The target was an acyl-homoserine-lactone synthase from Sphingomonadaceae: MIHITHGYALGDRAAATMFADRKRLFVDEMGWDVPVVADRYEIDQYDGPDATYIIARDADGDHIGSLRLLPTLGPHILGDLFPMLTGGAVPRGAAIREATRLCLPTRFDAAERTLLRNRLISAMVDHALDAGITTLTGVVSRAFRDKLMRMGWRGTPLGPPAPIGEMELAAFRIEIDAATPALLAATGIYVPATITAAAPVAVAA

The starting binder was an antibody Fv: VH: QVQLVQSGAEVKKPGASVKVSCKASGYDFIYAYMHWVRQAPGQGLEWMGEIEVSDDETNYNEKFKSRVTMTRDTSTSTVYMELSSLRSEDTAVYYCARSSVLFYFDLWGQGTTVTVSS VL: DIQMTQSPSSLSASVGDRVTITCRASQGIYFFLAWYQQKPGKAPKLLIYSTKNLQTGVPSRFSGSGSGTDFTFTISSLQPEDIATYYCQQYKKTPLTFGQGTKLEIK

The predicted pose of the binder on its target:
């Protein structure tokens, strides 16, 4: 089941297991040089009340896949860390969100991860339409940007790929409108998903 | 109100064991970490370890690992720390402290004085 | 293990003074640093988390800054109730470690 939340609550099981899975994927497996708490949780400076989380959970409430949306009028990854990928023309706007931290844990096989990816992308598009978000931006590997450009939606490179450390990174924008679900369906990506608005979570005072 | 209430002061002889309790109230006990931090007289703070309350998983500071056991009782919202083979240098105030996945401590118990004397 | 070194070990200042305490980590800890105040006979009290964020109810005269290995805690205008020992604590890596403390007294 996919849930969308604004920020995360201390003691939230889905958030805690998401941050643990992000550590396993991005740090242990991919070798990213990103912040880690107590050798256990990948939590960066953009995690907090301004972030939107799209989280798939299993029947026990544990994280099985996620992504994070950041507002572009405040601090975000493309603007703060990788503006050179756009030649300095970073997209910013009230209707623009940066898609970050797509986490598909490798304990699932390739077919399961592809289905989860498609469900998460579909939920992100549905959320964007509901929230009046007209543009998604991001920084990904060159290979993953190429995949995004082939999904049928209105994607545009924001600049040439650049080597950063041992990675080749690339920036993109994707225009979102009422046609987007159909464009993604034509390439087999769009899967209507049940989206439950975040329930109030009890937070220890 | 949100609080951690610890058991009372203990006086022990060298070689004995001590078990300190920490009872939580006013928040969802299951979805937090409980840590133990001690402070010898006139000294700083020393982290001893933590227990993840939901799954009973522990992680101990190597300095104490052979002598410390942390447990929890979810029916009473209580965490316990037991330190065995006590020595005079174990004389300290022992605090329980709560955290989330960010391991800073926003709530502390009142402390339990443990005195180890021959 | 990550060692946290505070400076100075003790400090005496007048009411109204700006007070600065530093904390150095033996290796990079990103922004995973907290500051605590401890008064005699009391448990520590969280003042600042994630380097610079004030805990709810903490007066705005307290602040923190820094990144990586070098961190600073500041009281902009010292008050009589600020007599205490102050500790930094890193949470990048277990074992979690504290600085040795800075005892602050009023002249």

The site was mostly loop, taking in target Tyr8, Leu10, Gly11 and the stretch from Asp33 to Gln45, with Arg13, Ala16 and Phe19 supplied by helix. VL sat mainly along Asp33 to Ala38, while VH covered the Leu10 region, Arg40, Tyr41 and Ile43. Binder residues are marked VH or VL and numbered sequentially along each chain; unmarked ones belong to the target.

All structures and outcomes here were computed, with effects drawn from comparing predicted interfaces, and none was measured. Each mutant was built on the best design so far, the reference, and judged against it.

Our calculations indicated that isoleucine in place of VH Phe103, with leucine in place of VL Phe31, strongly disfavored complex formation. VH Phe103 had rested against Ala38 and Arg40, and VL Phe31 against Pro35, Asp44 and Gln45. The mutant could not be placed reliably, so its contacts were unknown. Losing two broad rings may have removed too much support, and the starting design remained the reference.

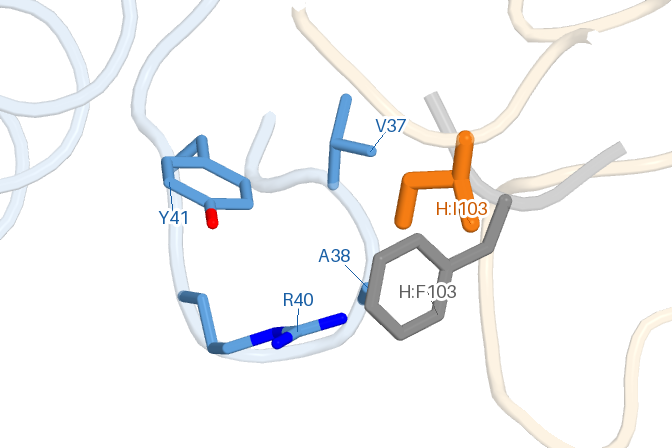
Isoleucine in place of VH Phe103 near Val37, Ala38, Arg40 and Tyr41, with the old side chain gray, the new one orange and target residues blue. Each close-up shows one of several predicted models, with close polar atoms joined by dashes; the text goes by what most predictions agree on, which may be fewer bonds.

With arginine in place of VH Ser54 and leucine in place of VL Phe32, predicted binding improved. The serine had no stable contact, whereas the arginine lay against Arg13 despite their like charges. The leucine kept only Val37 of the ring's three partners, Pro35, Val36 and Val37. Added contact from the long arginine may have helped, but the two mutations were not separated. Both went into the new reference.

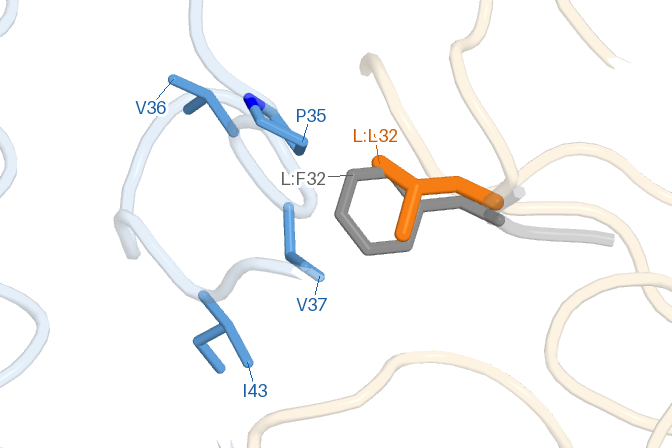
Leucine in place of VL Phe32, with Pro35, Val36, Val37 and Ile43.

Under leucine in place of VH Tyr31, proline in place of VH Glu50, leucine in place of VL Phe31 and arginine in place of VL framework Tyr49, the modelled interface became much weaker. VH Leu31 stayed against Gly11 and added a backbone hydrogen bond to it, and VL position 49 made no lasting contact either way. However, the VH Glu50 salt bridge to Arg40 vanished, as did all the contacts of VL Phe31. The binder shifted, and VH Phe103 left Arg40. Those losses probably outweighed the one new bond, and the mutant was dropped.

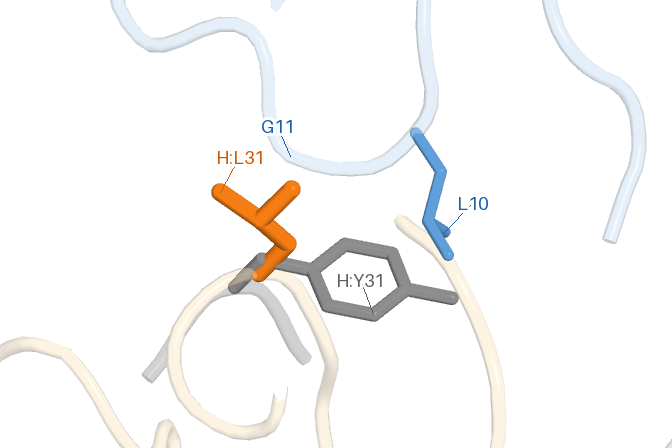
Leucine in place of VH Tyr31, with Leu10 and Gly11.

Arginine in place of VL Tyr30 was calculated to disfavor the complex. The tyrosine had hydrogen-bonded to Asp33 and the Val34 backbone while lying against Val34 and Pro35. Arginine touched all three, forming a salt bridge and a bond to the backbone of Asp33 but losing the bond to Val34. Elsewhere, VH Ala32 reached Leu10. The contacts alone did not explain the decline, though a rigid ring may suit this loop better than a flexible chain. Tyrosine was kept.

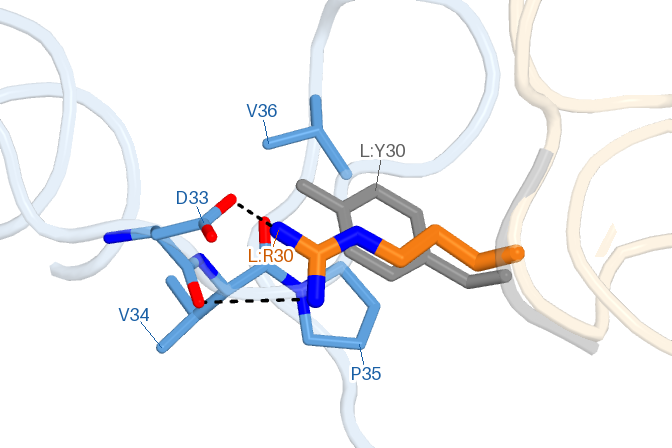
Arginine in place of VL Tyr30, with Asp33, Val34, Pro35 and Val36.

Predicted binding worsened with asparagine in place of VL Phe31. The small polar side chain held none of the ring's contacts with Pro35, Asp44 and Gln45. As a lone mutation, it showed that this position mattered in the model, presumably because a large flat side chain was needed to span those residues. The reference was unchanged.

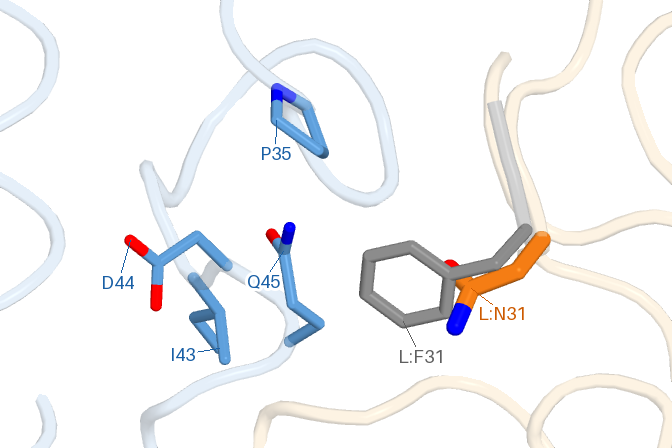
Asparagine in place of VL Phe31, with Pro35, Ile43, Asp44 and Gln45.

Under histidine in place of VL Lys92, the computed interface became stronger. Lysine had contributed only backbone-to-backbone hydrogen bonds, with Ala38 and Asp39. Histidine kept both, settled against Val36 and hydrogen-bonded to its backbone, while nearby VL Thr94 gained a bond to Asp39. A compact ring able to make both polar and nonpolar contact seemed well suited to this exposed loop edge. This mutant became the reference.

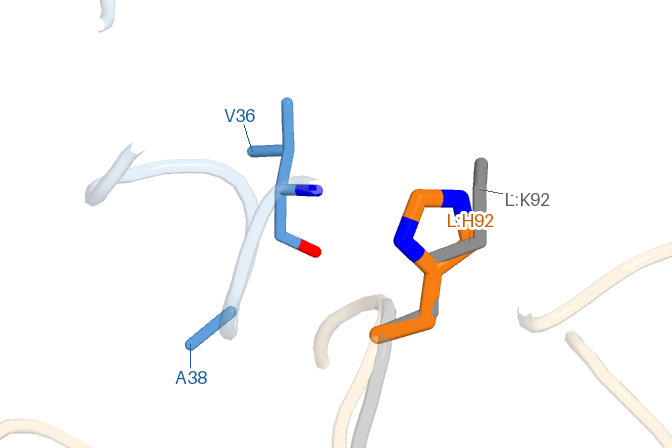
Histidine in place of VL Lys92, with Val36 and Ala38.

Our calculations indicated that aspartate in place of VH Ser100, with lysine in place of VH Leu102, was about neutral toward complex formation. The aspartate touched Leu10 as serine had. The lysine preserved the Ile43 contact, probably through its hydrocarbon stem, and added a hydrogen bond to Tyr8. VL Tyr30 gained contact with Asp33, but VH Phe103 lost Arg40. Gains and losses may have cancelled, and neither mutation was retained.

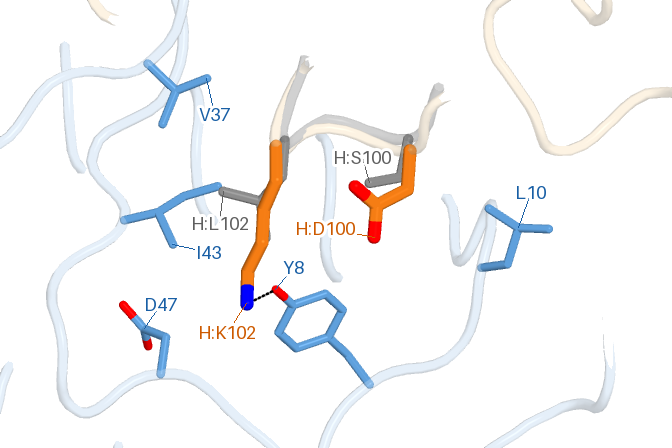
Lysine in place of VH Leu102 and aspartate in place of VH Ser100, with Tyr8, Leu10, Val37, Ile43 and Asp47.

With tyrosine in place of VH Asn59 and phenylalanine in place of VL His92, binding was predicted to worsen. The tyrosine leaned on Arg40, which asparagine had only grazed. Phenylalanine still touched Val36 and kept the backbone bond with Ala38, but the hydrogen bonds to Val36 and Asp39 were gone. That suggested histidine's polar nitrogens mattered as well as its shape, although the tyrosine could have shared the blame. The reference stood.

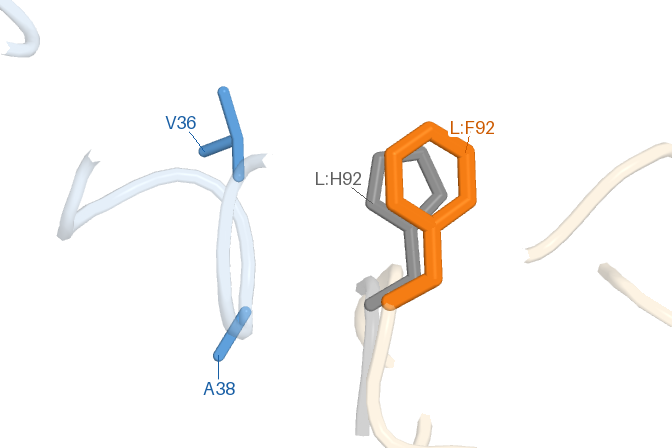
Phenylalanine in place of VL His92, with Val36 and Ala38.

Under threonine in place of VH Ser99, phenylalanine in place of VH Leu102, isoleucine in place of VH Phe103 and aspartate in place of VL Tyr91, the predicted interface became far weaker. VH position 99 remained marginal, and VL Asp91 kept the backbone bond with Ala38. VH Phe102 traded Ile43 for Tyr8, while VH Ile103 held Val37 but exchanged Ala38 and Arg40 for Tyr41. VH Tyr33 switched from Tyr41 to Arg40, VL Thr94 lost its side-chain fit against Ala38, and VH Arg54 found a salt bridge with Asp62. Reshaping CDR-H3 apparently disturbed the center of the interface, and none of this was carried forward.

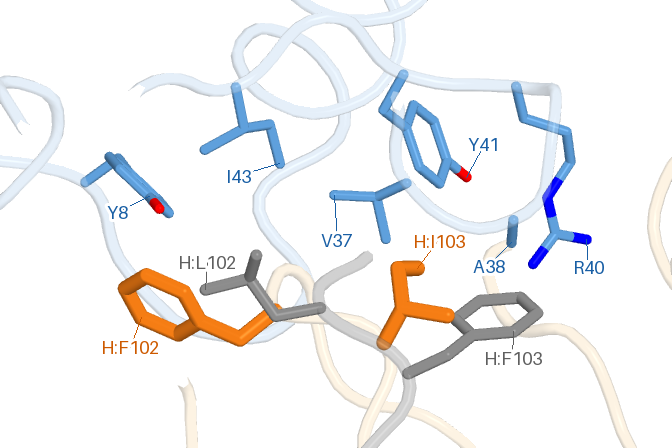
Isoleucine in place of VH Phe103 and phenylalanine in place of VH Leu102, with Tyr8, Val37, Ala38, Arg40, Tyr41 and Ile43.

Leucine in place of VH Glu50, threonine in place of VH Val101, glycine in place of VL Phe31 and glutamate in place of VL Lys93 were together calculated to disfavor the complex heavily. The binder adopted a different pose, without the Arg40 salt bridge or any stable contact at VL position 31. VH Val101 had nestled among Ala16, Phe19, Tyr41 and Ile43, but the more polar threonine met Tyr8 instead. VL Lys93 had lain against Asp39, whereas glutamate, possibly repelled, merely brushed Val36 and Val37. With so many contacts gone, no single cause stood out, and the mutant was discarded.

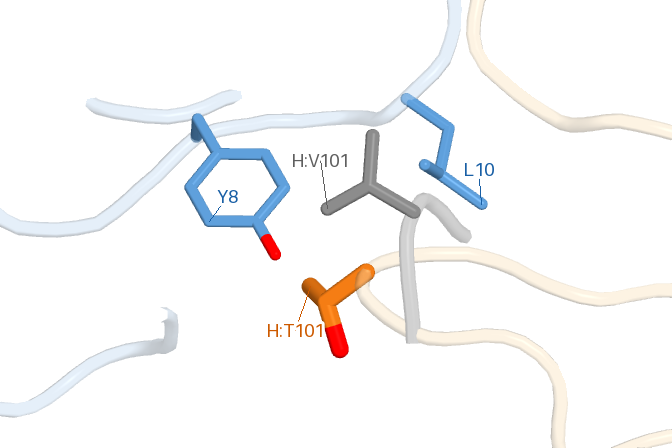
Threonine in place of VH Val101 near Tyr8 and Leu10, with the old binder overlaid on the new pose.

Predicted binding held steady with asparagine in place of VH Asp55. The aspartate's salt bridge with Arg13 disappeared and nothing replaced it. That ion pair evidently added little, perhaps because water competed well for both charges. The reference kept its aspartate.

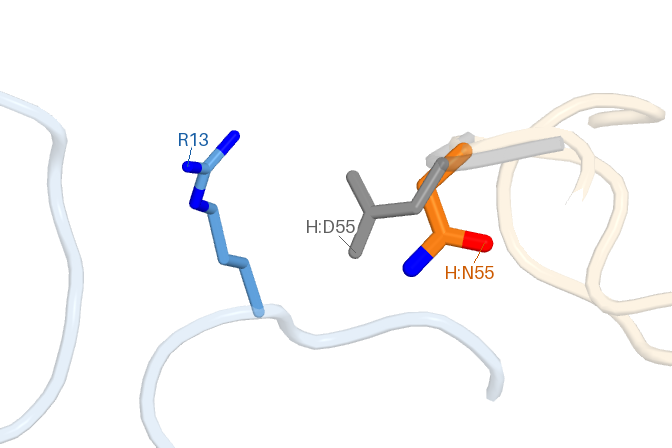
Asparagine in place of VH Asp55, with Arg13.

Under asparagine in place of VH Tyr31, phenylalanine in place of VH Ala32, and aspartate in place of both VH Glu52 and VH Tyr104, the modelled interface became stronger. VH Asn31 kept the Gly11 contact and hydrogen-bonded to its backbone. VH Phe32 covered Leu10 and Gly11, where alanine had made no dependable contact. Neither aspartate engaged the target, nor had the residues they replaced. VH Ser100 also gained a bond to the Gly11 backbone, and VH Tyr33 one to Arg40. Glycine leaves its backbone accessible, so a closer fit there was a plausible explanation, though no mutation was isolated. All four entered the reference.

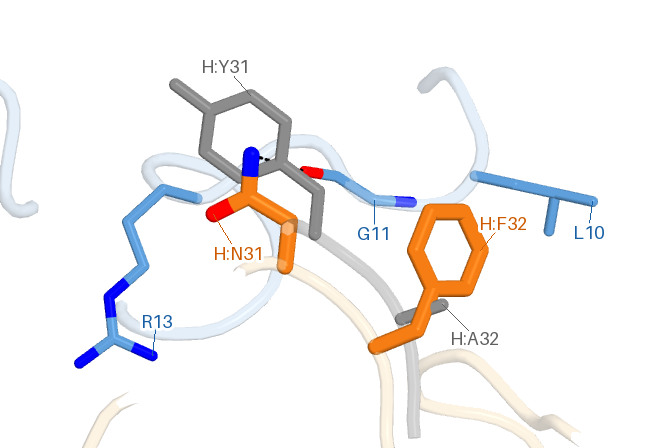
Asparagine in place of VH Tyr31 and phenylalanine in place of VH Ala32, with Leu10, Gly11 and Arg13.

Our calculations found aspartate in place of VH Asn59 roughly neutral toward complex formation. It turned a glancing contact with Arg40 into a salt bridge. Arg40 already had VH Glu50 as a partner, so a second acid may have done little more than repay the cost of shedding its water. It was not adopted.

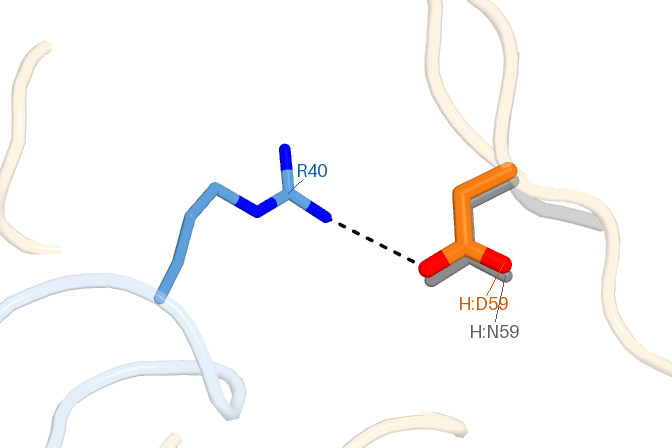
Aspartate in place of VH Asn59, with Arg40.

With leucine in place of VH Phe32, methionine in place of VH Arg54, valine in place of VH Phe103 and histidine in place of VL Thr94, predicted binding worsened sharply. Methionine still touched Arg13, without the like charge. But VH Leu32 reached only Leu10, VH Ser100 lost its Gly11 bond, and VL His94 kept the backbone bond to Asp39 while losing Ala38. VH Val103 retained none of the ring's contacts with Val37, Ala38 and Arg40. Shrinking two aromatics probably left the interface underfilled, and the reference stayed.

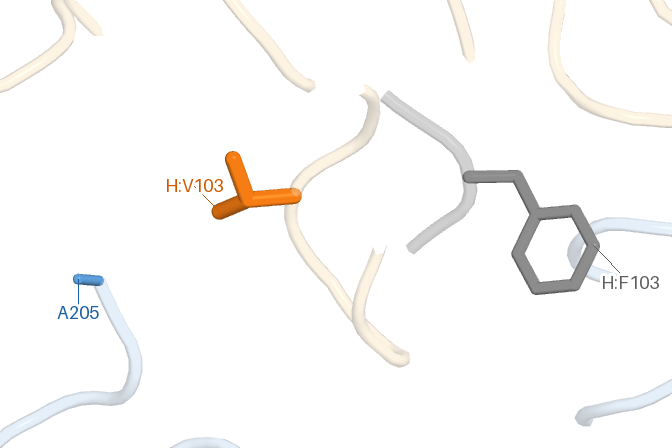
Valine in place of VH Phe103 near Ala205, with the old binder overlaid on the new pose.

The best design overall therefore carried VH Asn31, Phe32, Asp52, Arg54 and Asp104, plus VL Leu32 and His92. It was predicted to bind far better than the start, with a confidently modelled interface: VH: QVQLVQSGAEVKKPGASVKVSCKASGYDFINFYMHWVRQAPGQGLEWMGEIDVRDDETNYNEKFKSRVTMTRDTSTSTVYMELSSLRSEDTAVYYCARSSVLFDFDLWGQGTTVTVSS VL: DIQMTQSPSSLSASVGDRVTITCRASQGIYFLLAWYQQKPGKAPKLLIYSTKNLQTGVPSRFSGSGSGTDFTFTISSLQPEDIATYYCQQYHKTPLTFGQGTKLEIK

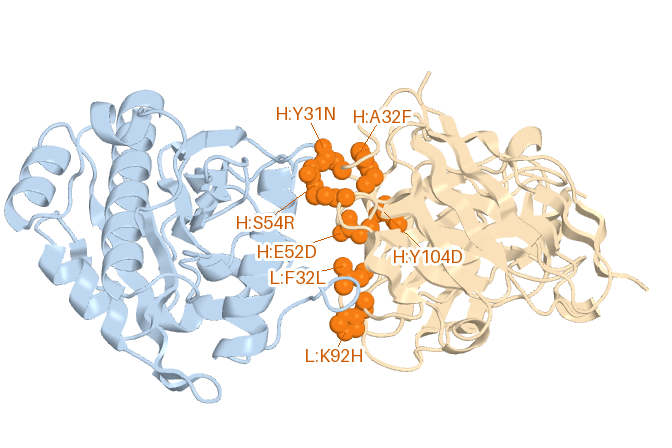
The whole final complex, with the target pale blue, the binder pale orange and side chains that differ from the start as orange spheres.

Against this target, the predictions favored rings along the loop from Asp33 to Gln45. Single mutations supported tyrosine at VL 30 by Asp33, phenylalanine at VL 31 over Pro35, and histidine at VL 92, bonding to the Val36 backbone beside the backbone pairing with Ala38 and Asp39. Evidence from combined mutations favored phenylalanine at VH 103 against Val37, Ala38 and Arg40, an acid at VH 50 facing Arg40, and a small hydrophobic residue at VH 101 among Ala16, Phe19, Tyr41 and Ile43. It also favored a hydrogen-bonding side chain at VH 31 and an aromatic at VH 32 around Leu10 and Gly11.

The changes to avoid were shrinking VL Phe31 or VH Phe103 and removing VH Glu50, since every mutant that did so was predicted to bind worse, although the ring at VL 32 could be spared. Extra salt bridges to Asp33 or Arg40 brought no computed gain, so close fit and hydrogen bonds to the target's exposed backbone looked more rewarding than added charge pairs.